# Fitting a nanobody to a Streptomyces helix-turn-helix regulator

This site posed a problem of mixed chemistry. Leucines and valines offered nonpolar surface to bury, but among them lay serines, acidic side chains and exposed backbone, all of which give up water when covered. A binder had to cover the first kind of surface while satisfying the second.

The target was a helix-turn-helix transcriptional regulator from Streptomyces, possibly a single domain of it, and the binder was a 124-residue nanobody. Every structure and binding outcome here was computed, not measured.

Target sequence: MSPSLLSQRDAAAVCGVSRSTIRRRRDAGRFPNAVQDGVLGWLIPEDDLRAAGLQLSRSAVPAGRIEAD

Starting nanobody: QVQLQESGGGLVQAGGSLRLSCTVSGRTGENYYDGWFRQAAGKGREFVAAMRGSNGKTYHTDSVKGRFTISKDSAKNTMYLQMNSLKPEDTAVYYCAHREYYYSGGYYTFDYNWGQGTQVTVSS

Modelled complex:
């Protein structure tokens, strides 16, 4: 499977830390494969979160869904 | 698995135009964004433009609005980036990107697939 990425909001929630903690670590270069998506905002690979020492408590298998804009 | 193939890069004088193409195969469903990112020498990869698969809505970063236009030909599974009024600052490797998204457990996750990149060089 390709590595999955999370928004900063969802990364914070999954890792049990504040959004500002995620932002500060991204600013410090701790997530080298993060992507600044102009539509979706910053997206952070789960592998980068783990490499930075964060533990993820993700429990659900992904299921496709479309949200209205 | 999603496969992406870019073409159309090259050398062009400032003020000129290029059209990039990206063929995207292997999409699963309509929960995706296809688009373009670029990476100049010594810089990170930056967003250029995207189109949402489900409704065709387009997005452009501010520095390219009015000059670059993203479009698609669904019959050919091909996405285009029309680049007009090119500037030396547009010089970069341009990457086609496919972003699928999934909702589960109250969170969205995103899978990125990248093309190999095509060089665009704008001479002054």
């Amino acid at each position: 499977m390709s590595p999955s990425l999370l928004s900063q909001r969802d990364a914070a929630a999954v890792c049990g830390v504040s959004r500002s903690t995620i932002r500060r670590r991204r600013d410090a270069g701790r997530f080298p494969n993060a992507v600044q998506d102009g539509v979706l905002g910053w997206l952070i690979p789960e592998d980068d979160l783990r490499a930075a020492g964060l533990q993820l408590s993700r429990s659900a298998v992904p299921a496709g869904r479309i949200e209205a804009d | 698995q999603v496969q992406l193939q870019e073409s159309g890069g090259g050398l062009v004088q400032a003020g000129g135009s290029l059209r990039l193409s990206c063929t995207v195969s292997g999409r699963t469903g309509e929960n995706y964004y296809d688009g373009w990112f670029r990476q100049a020498a010594g810089k990170g990869r930056e967003f250029v433009a995207a189109m949402r698969g489900s409704n065709g809505k387009t997005y452009h970063t501010d520095s390219v609005k009015g000059r670059f236009t993203i479009s698609k030909d669904s019959a050919k599974n091909t996405m285009y980036l029309q680049m007009n009024s090119l500037k030396p600052e547009d010089t970069a490797v341009y990457y086609c990107a496919h972003r699928e998204y999934y909702y589960s457990g109250g969170y969205y996750t995103f899978d990125y697939n990248w093309g190999q990149g095509t060089q665009v060089t704008v001479s002054s």

Numbering runs sequentially along each chain and follows no antibody scheme. In the starting model, binder residues Y33, F37, F47 and Y59 lay against the target's loop from V35 to L40. CDR3 supplied the rest, reaching target strand residues L5 and L43, helix residues D10 and V14, and nearby loops.

## Trial 1: R99->G

The binder's R99, in CDR3, lay against target D37 and formed a salt bridge with it. Predicted binding for R99->G was weaker than for the starting design, which was kept. The variant could not be placed reliably on the target. Glycine leaves no side chain to fill the space and loosens the backbone, and either could have hurt.

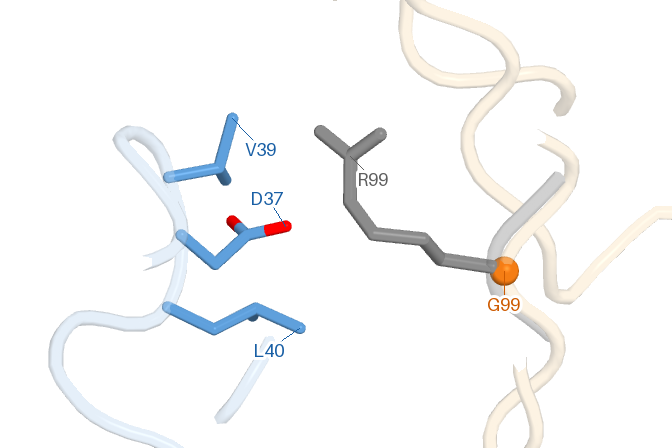
R99->G near target D37, V39 and L40, with the old side chain in gray, the new one in orange and target residues in blue. In every panel, a dashed line is a polar contact in that particular model; the text follows the consensus of the predictions, so the two can differ.

## Trial 2: D111->E

D111 in CDR3 hydrogen-bonded to target S4. With D111->E, predicted affinity increased, and the variant became the best design so far. Glutamate kept the charge and added reach, yet it only grazed target S2, P3 and S4, so the contacts did not explain the gain.

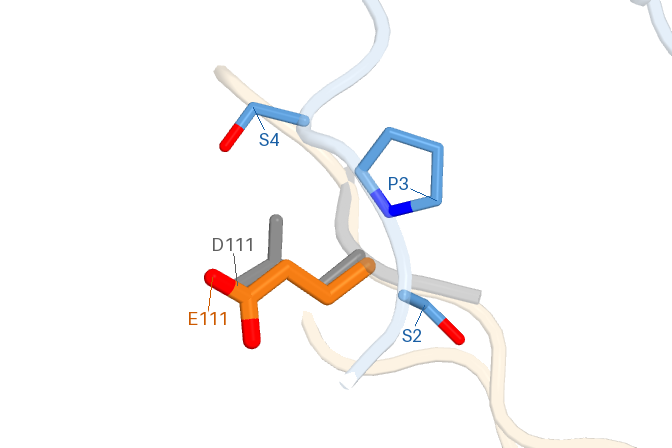
D111->E beside target S2, P3 and S4.

## Trial 3: F110->Y

F110 in CDR3 made a main-chain hydrogen bond with the backbone of target L5, and its ring rested against target L5, L40, L43 and I66. F110->Y left the modelled binder about equally potent and was not adopted. Tyrosine kept the backbone bond and the leucine contacts, losing I66. The ring apparently did the work, with nothing gained from a hydroxyl.

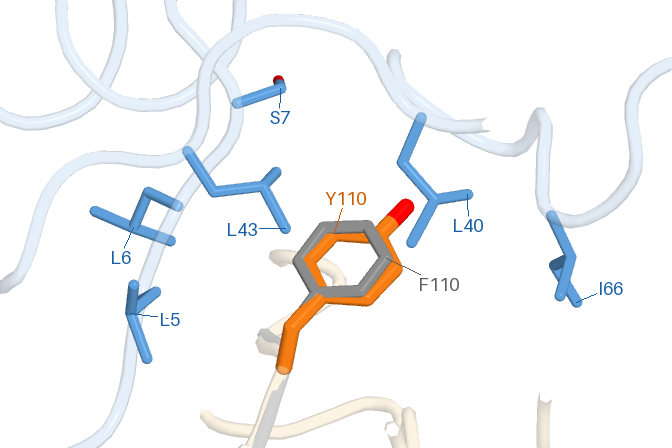
F110->Y among target L5, L40, L43 and I66.

## Trial 4: Y108->H

Y108 in CDR3 bonded through its backbone to target D10 and lay along target A63 to I66. Carrying Y108->H, the binder was essentially unchanged in predicted binding, so tyrosine stayed. Histidine gave up the D10 bond but hydrogen-bonded to the backbone of target G64 and still touched R65 and I66. Elsewhere, the backbone of binder S104 bonded to target R58, while binder Y107 left target L6. These exchanges may have cancelled out.

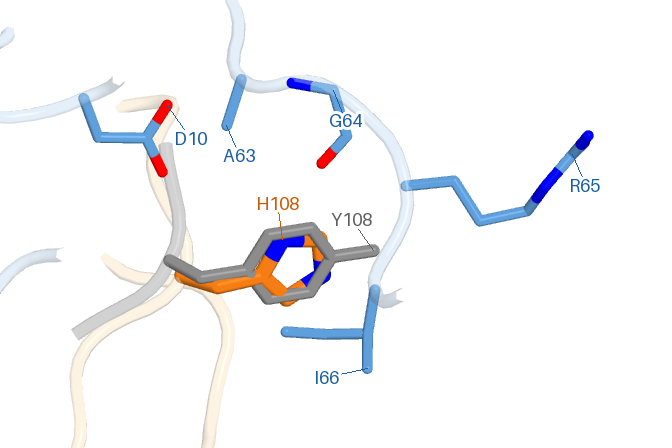
Y108->H with target D10 and A63 to I66.

## Trial 5: G105->S

G105 in CDR3 only brushed target S59 and V61. The calculations suggested that G105->S should hardly alter affinity, and it was set aside. Serine just skimmed target S59, probably too lightly to matter.

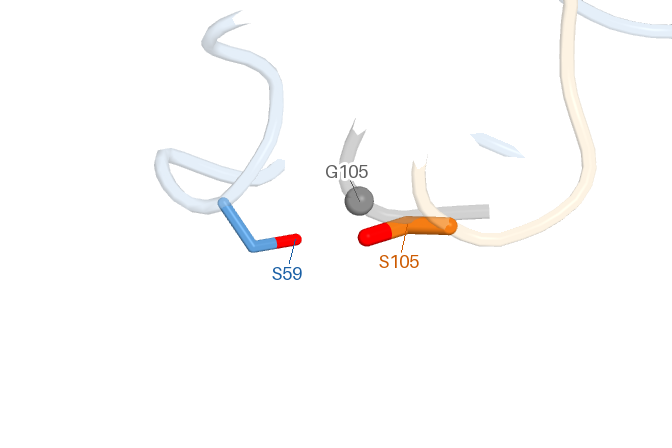
G105->S near target S59, with the old binder laid onto the new pose.

## Trial 6: Y112->N

Y112 in CDR3 sat against target V35 and L43 and hydrogen-bonded to target D37. Modelled binding strength for Y112->N was lower than for the best design so far, and the variant was dropped. No dependable pose emerged. Asparagine can form hydrogen bonds, but it was probably too short and polar to cover the nonpolar residues while reaching D37.

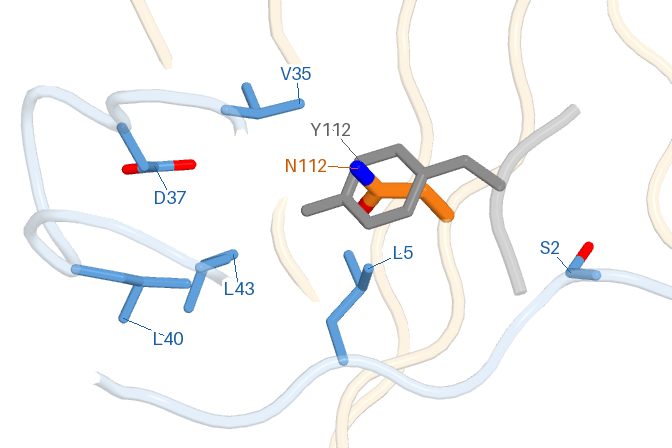
Y112->N with target V35, D37 and L43.

## Trial 7: F110->M

The binder's F110 still held its ring against target L5, L40, L43 and I66. With F110->M, predicted affinity decreased, so phenylalanine remained. The model did not settle on a trustworthy complex. Methionine is nonpolar but flexible, and may have been a poor replacement for a broad, rigid ring.

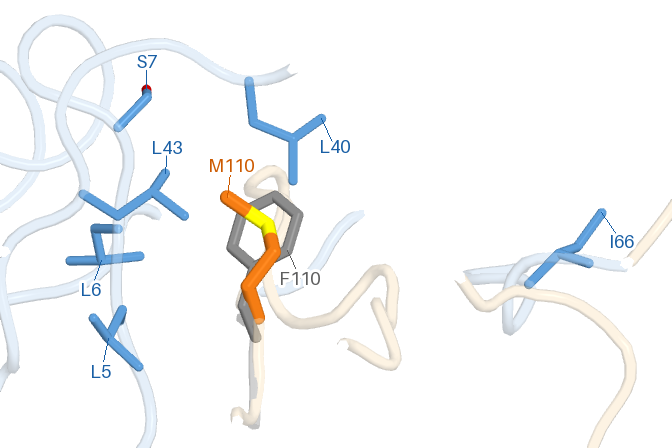
F110->M among target L5, L40, L43 and I66.

## Trial 8: F110->L

F110->L put a branched aliphatic side chain in place of the same ring, beside the backbone bond to target L5. It rendered the binder less potent in the prediction and was discarded. Again the pose was uncertain. Since tyrosine was tolerated and methionine and leucine were not, this leucine-rich patch seemed to call for an aromatic shape as well as hydrophobicity.

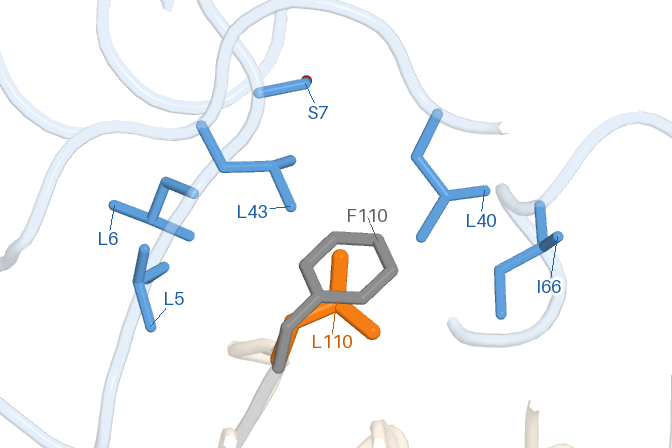
F110->L against target L5, L40, L43 and I66.

## Trial 9: R99->L

The binder's R99 was still salt-bridged to target D37. Carrying R99->L, the binder was greatly improved in predicted binding and became the best design so far. Leucine nestled against target L43. Binder E111 gained a hydrogen bond to target S4, while framework F37 lost contact with target D37. Burying arginine beside a nonpolar patch may have cost more than its salt bridge repaid. Leucine shed the charge but, unlike glycine, still filled space.

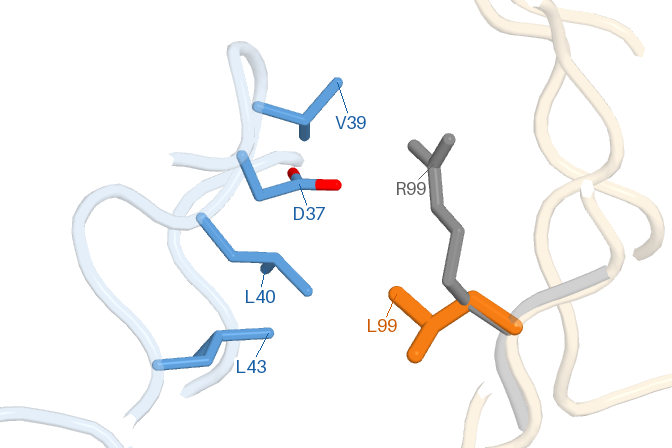
R99->L with target D37, V39, L40 and L43.

## Trial 10: Y112->W

Besides covering target V35 and L43 and bonding to D37, the binder's Y112 now made a backbone hydrogen bond to target S2. By the model's account, Y112->W should lower affinity sharply, and it was rejected. The variant had no credible placement on the target. An indole is larger than a phenol and holds its donor elsewhere, so it probably could not reproduce tyrosine's fit.

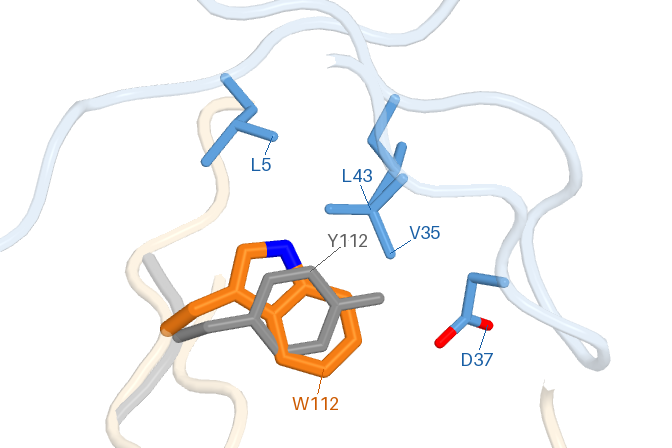
Y112->W near target L5, V35, D37 and L43, with the variant laid onto the earlier design's pose.

## Trial 11: T109->I

T109 in CDR3 made only glancing contact with target L5, L6 and E46. Predicted binding for T109->I was stronger than for the best design so far, and the substitution was carried forward. Isoleucine settled against target S4, although binder Y107 lost a hydrogen bond to target R58 and binder Y108 left target G64. Isoleucine keeps threonine's beta branch while adding nonpolar surface, which may have improved the fit beside the target's N-terminal segment.

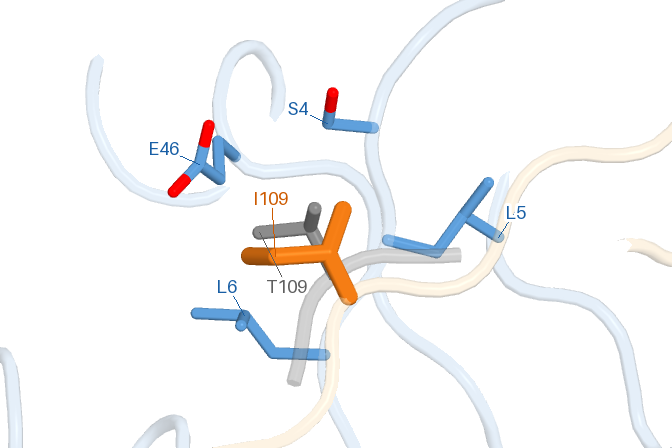
T109->I beside target S4, L5, L6 and E46.

## Trial 12: Y107->M

Y107 in CDR3 lay across target L6, D10, V14 and V61. With Y107->M, predicted affinity was roughly maintained, and tyrosine was kept. Methionine reached the same L6, D10 and V14, and touched target R58 in place of V61. This helix face seemed to accept nonpolar bulk without requiring a ring.

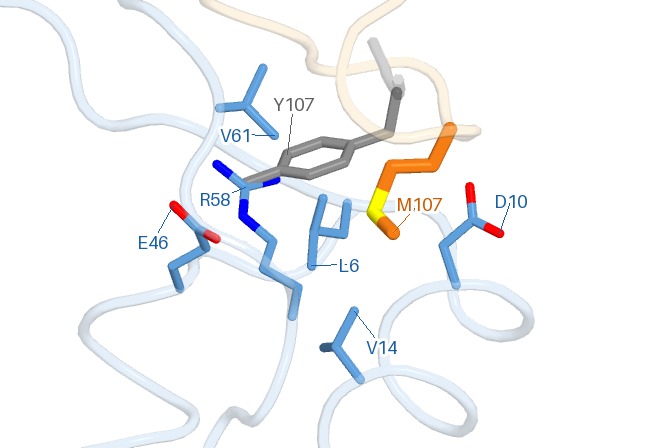
Y107->M with target L6, D10, V14, R58 and V61.

## Trial 13: L99->R

The binder's L99 rested against target L43, and L99->R restored the starting residue. This rendered the modelled binder far less potent, so leucine stayed. The salt bridge to target D37 returned, as did that residue's contact with binder F37, while the bond from binder E111 to target S4 disappeared. The result mirrored trial 9, supporting the inference that nonpolar contact was worth more here than an ion pair.

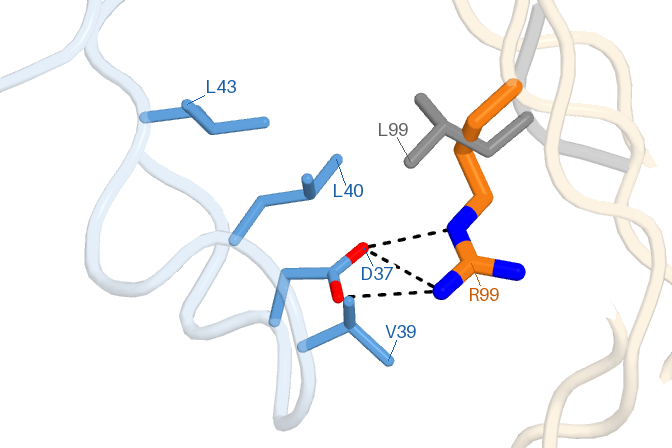
L99->R with target D37, V39, L40 and L43.

## Trial 14: S104->R

S104 in CDR3 had no persistent contact with the target. Carrying S104->R, the binder was about unchanged in computed binding, and the substitution was not kept. Arginine found no lasting partner either, and presumably stayed in solvent.

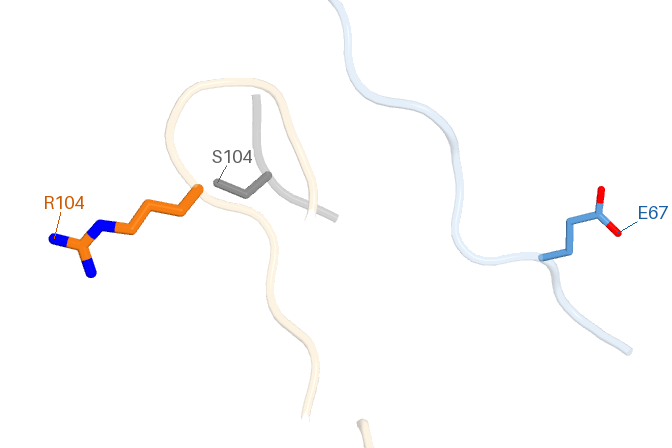
S104->R with target E67.

## Trial 15: Y107->F

Y107->F removed the hydroxyl from the binder ring that covered target L6, D10, V14 and V61. The prediction was that it should make little difference to affinity, and it was not adopted. Phenylalanine held target D10 and V14 and exchanged L6 and V61 for A13 and A60, while binder K57 picked up target D69. As with methionine, covering the helix seemed to be enough.

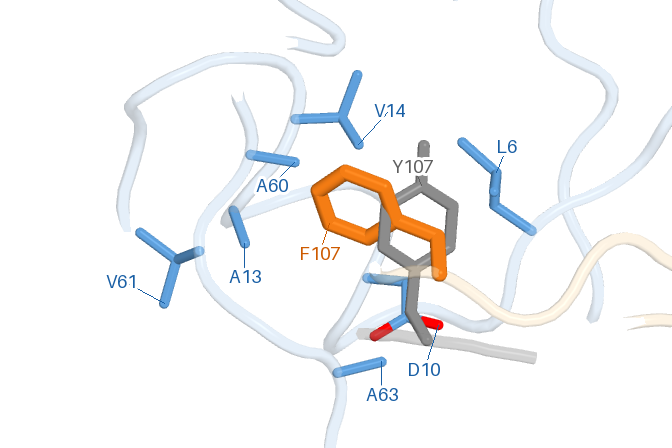
Y107->F with target L6, D10, A13, V14, A60 and V61.

## Trial 16: Y112->I

The binder's Y112 now touched target L5, V35 and L43, with its side chain bonded to D37 and its backbone to S2. Predicted binding for Y112->I was far weaker than for the best design so far, which stood. Isoleucine retained only target V35, and binder E111 lost its bond to target S4. New contacts from binder L99 to target L40 and from binder F110 to target L6 did not compensate. Taken with asparagine and tryptophan, this suggested that the site needed tyrosine's particular combination of ring and hydroxyl.

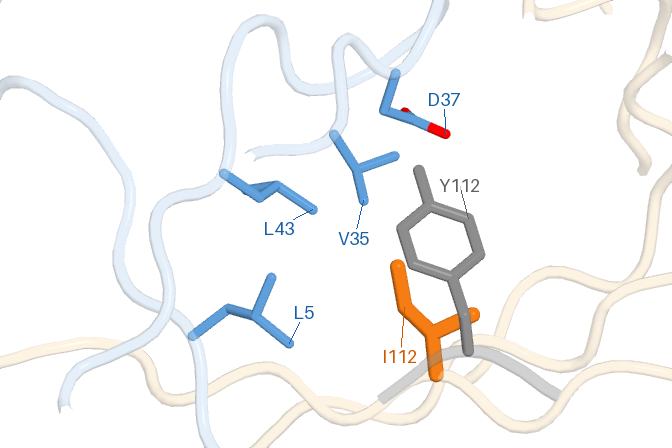
Y112->I with target L5, V35, D37 and L43.

## Trial 17: Y33->F

Y33 in CDR1 leaned on target V39 and L40. With Y33->F, computed affinity was about the same, so tyrosine remained. Phenylalanine kept target V39 and traded L40 for A68, while binder Y108 touched target G64 and binder F110 touched target L6. The hydroxyl appeared dispensable against this nonpolar loop.

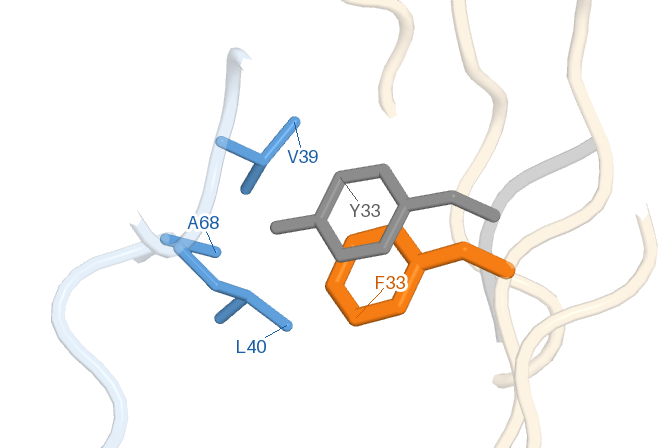
Y33->F near target V39, L40 and A68.

## Trial 18: G105->A

By now, the binder's G105 made no consistent contact with the target. G105->A left predicted potency about where it was and was not retained. The added methyl just grazed target R58, probably burying too little to count.

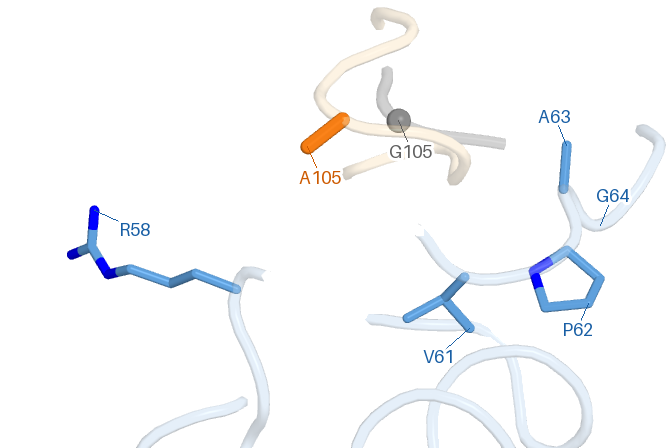
G105->A near target R58 and V61 to G64.

## Trial 19: G105->S

G105->S revisited this unengaged glycine, in a binder that had gained L99 and I109 since trial 5. Carrying it, the binder was essentially unchanged in predicted binding, and glycine stayed. Serine now rested against target R58, but a small contact at the rim apparently added little.

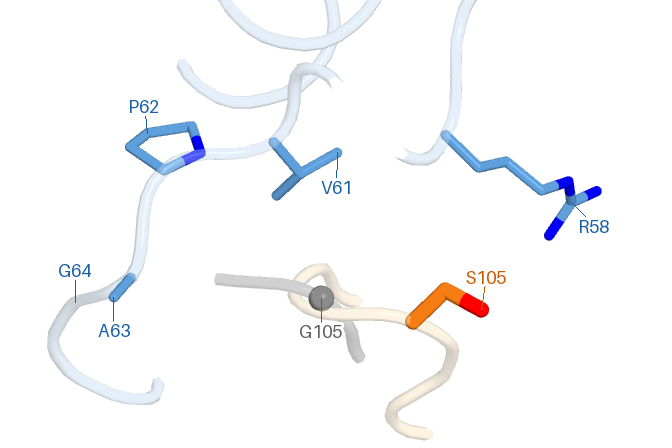
G105->S near target R58 and V61 to G64.

## The resulting design

The overall best design carried D111->E, R99->L and T109->I, all in CDR3. It was predicted to bind far better than the starting nanobody, and its modelled interface was a confident one.

Final sequence: QVQLQESGGGLVQAGGSLRLSCTVSGRTGENYYDGWFRQAAGKGREFVAAMRGSNGKTYHTDSVKGRFTISKDSAKNTMYLQMNSLKPEDTAVYYCAHLEYYYSGGYYIFEYNWGQGTQVTVSS

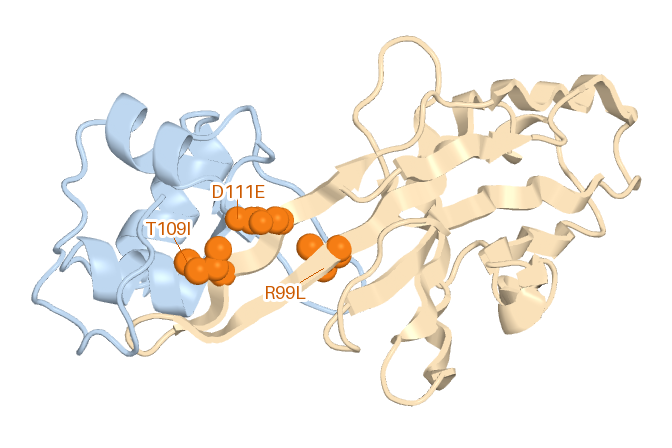
The whole final complex, with the target in pale blue, the binder in pale orange and the side chains that differ from the start as orange spheres.

## What this target wants from a binder

The predictions favored a nonpolar core built around target L43, which binder positions 99, 110 and 112 all touched. Position 99 did best with leucine. Position 110 needed phenylalanine or tyrosine over target L5, L40 and L43, with its backbone bonded to L5. Position 112 accepted only tyrosine among the residues tried, covering target V35 and L43 while hydrogen-bonding to D37.

Along the target's N-terminal segment, the models preferred isoleucine at binder position 109 and glutamate at 111, both meeting target S4 in the final complex. Binder N113 bonded to target S2, and binder F37, F47 and Y59 covered the target's V35 to V39 loop, but these were never varied.

The periphery was more permissive. Binder position 107 took tyrosine, phenylalanine or methionine, 33 took tyrosine or phenylalanine, and 108 took tyrosine or histidine. The substitutions at 104 and 105 made little predicted difference.

The predictions argued against glycine or arginine at 99, even with a salt bridge to target D37 on offer, against aliphatic replacements for the ring at 110, and against exchanging the tyrosine at 112 for a smaller or larger side chain.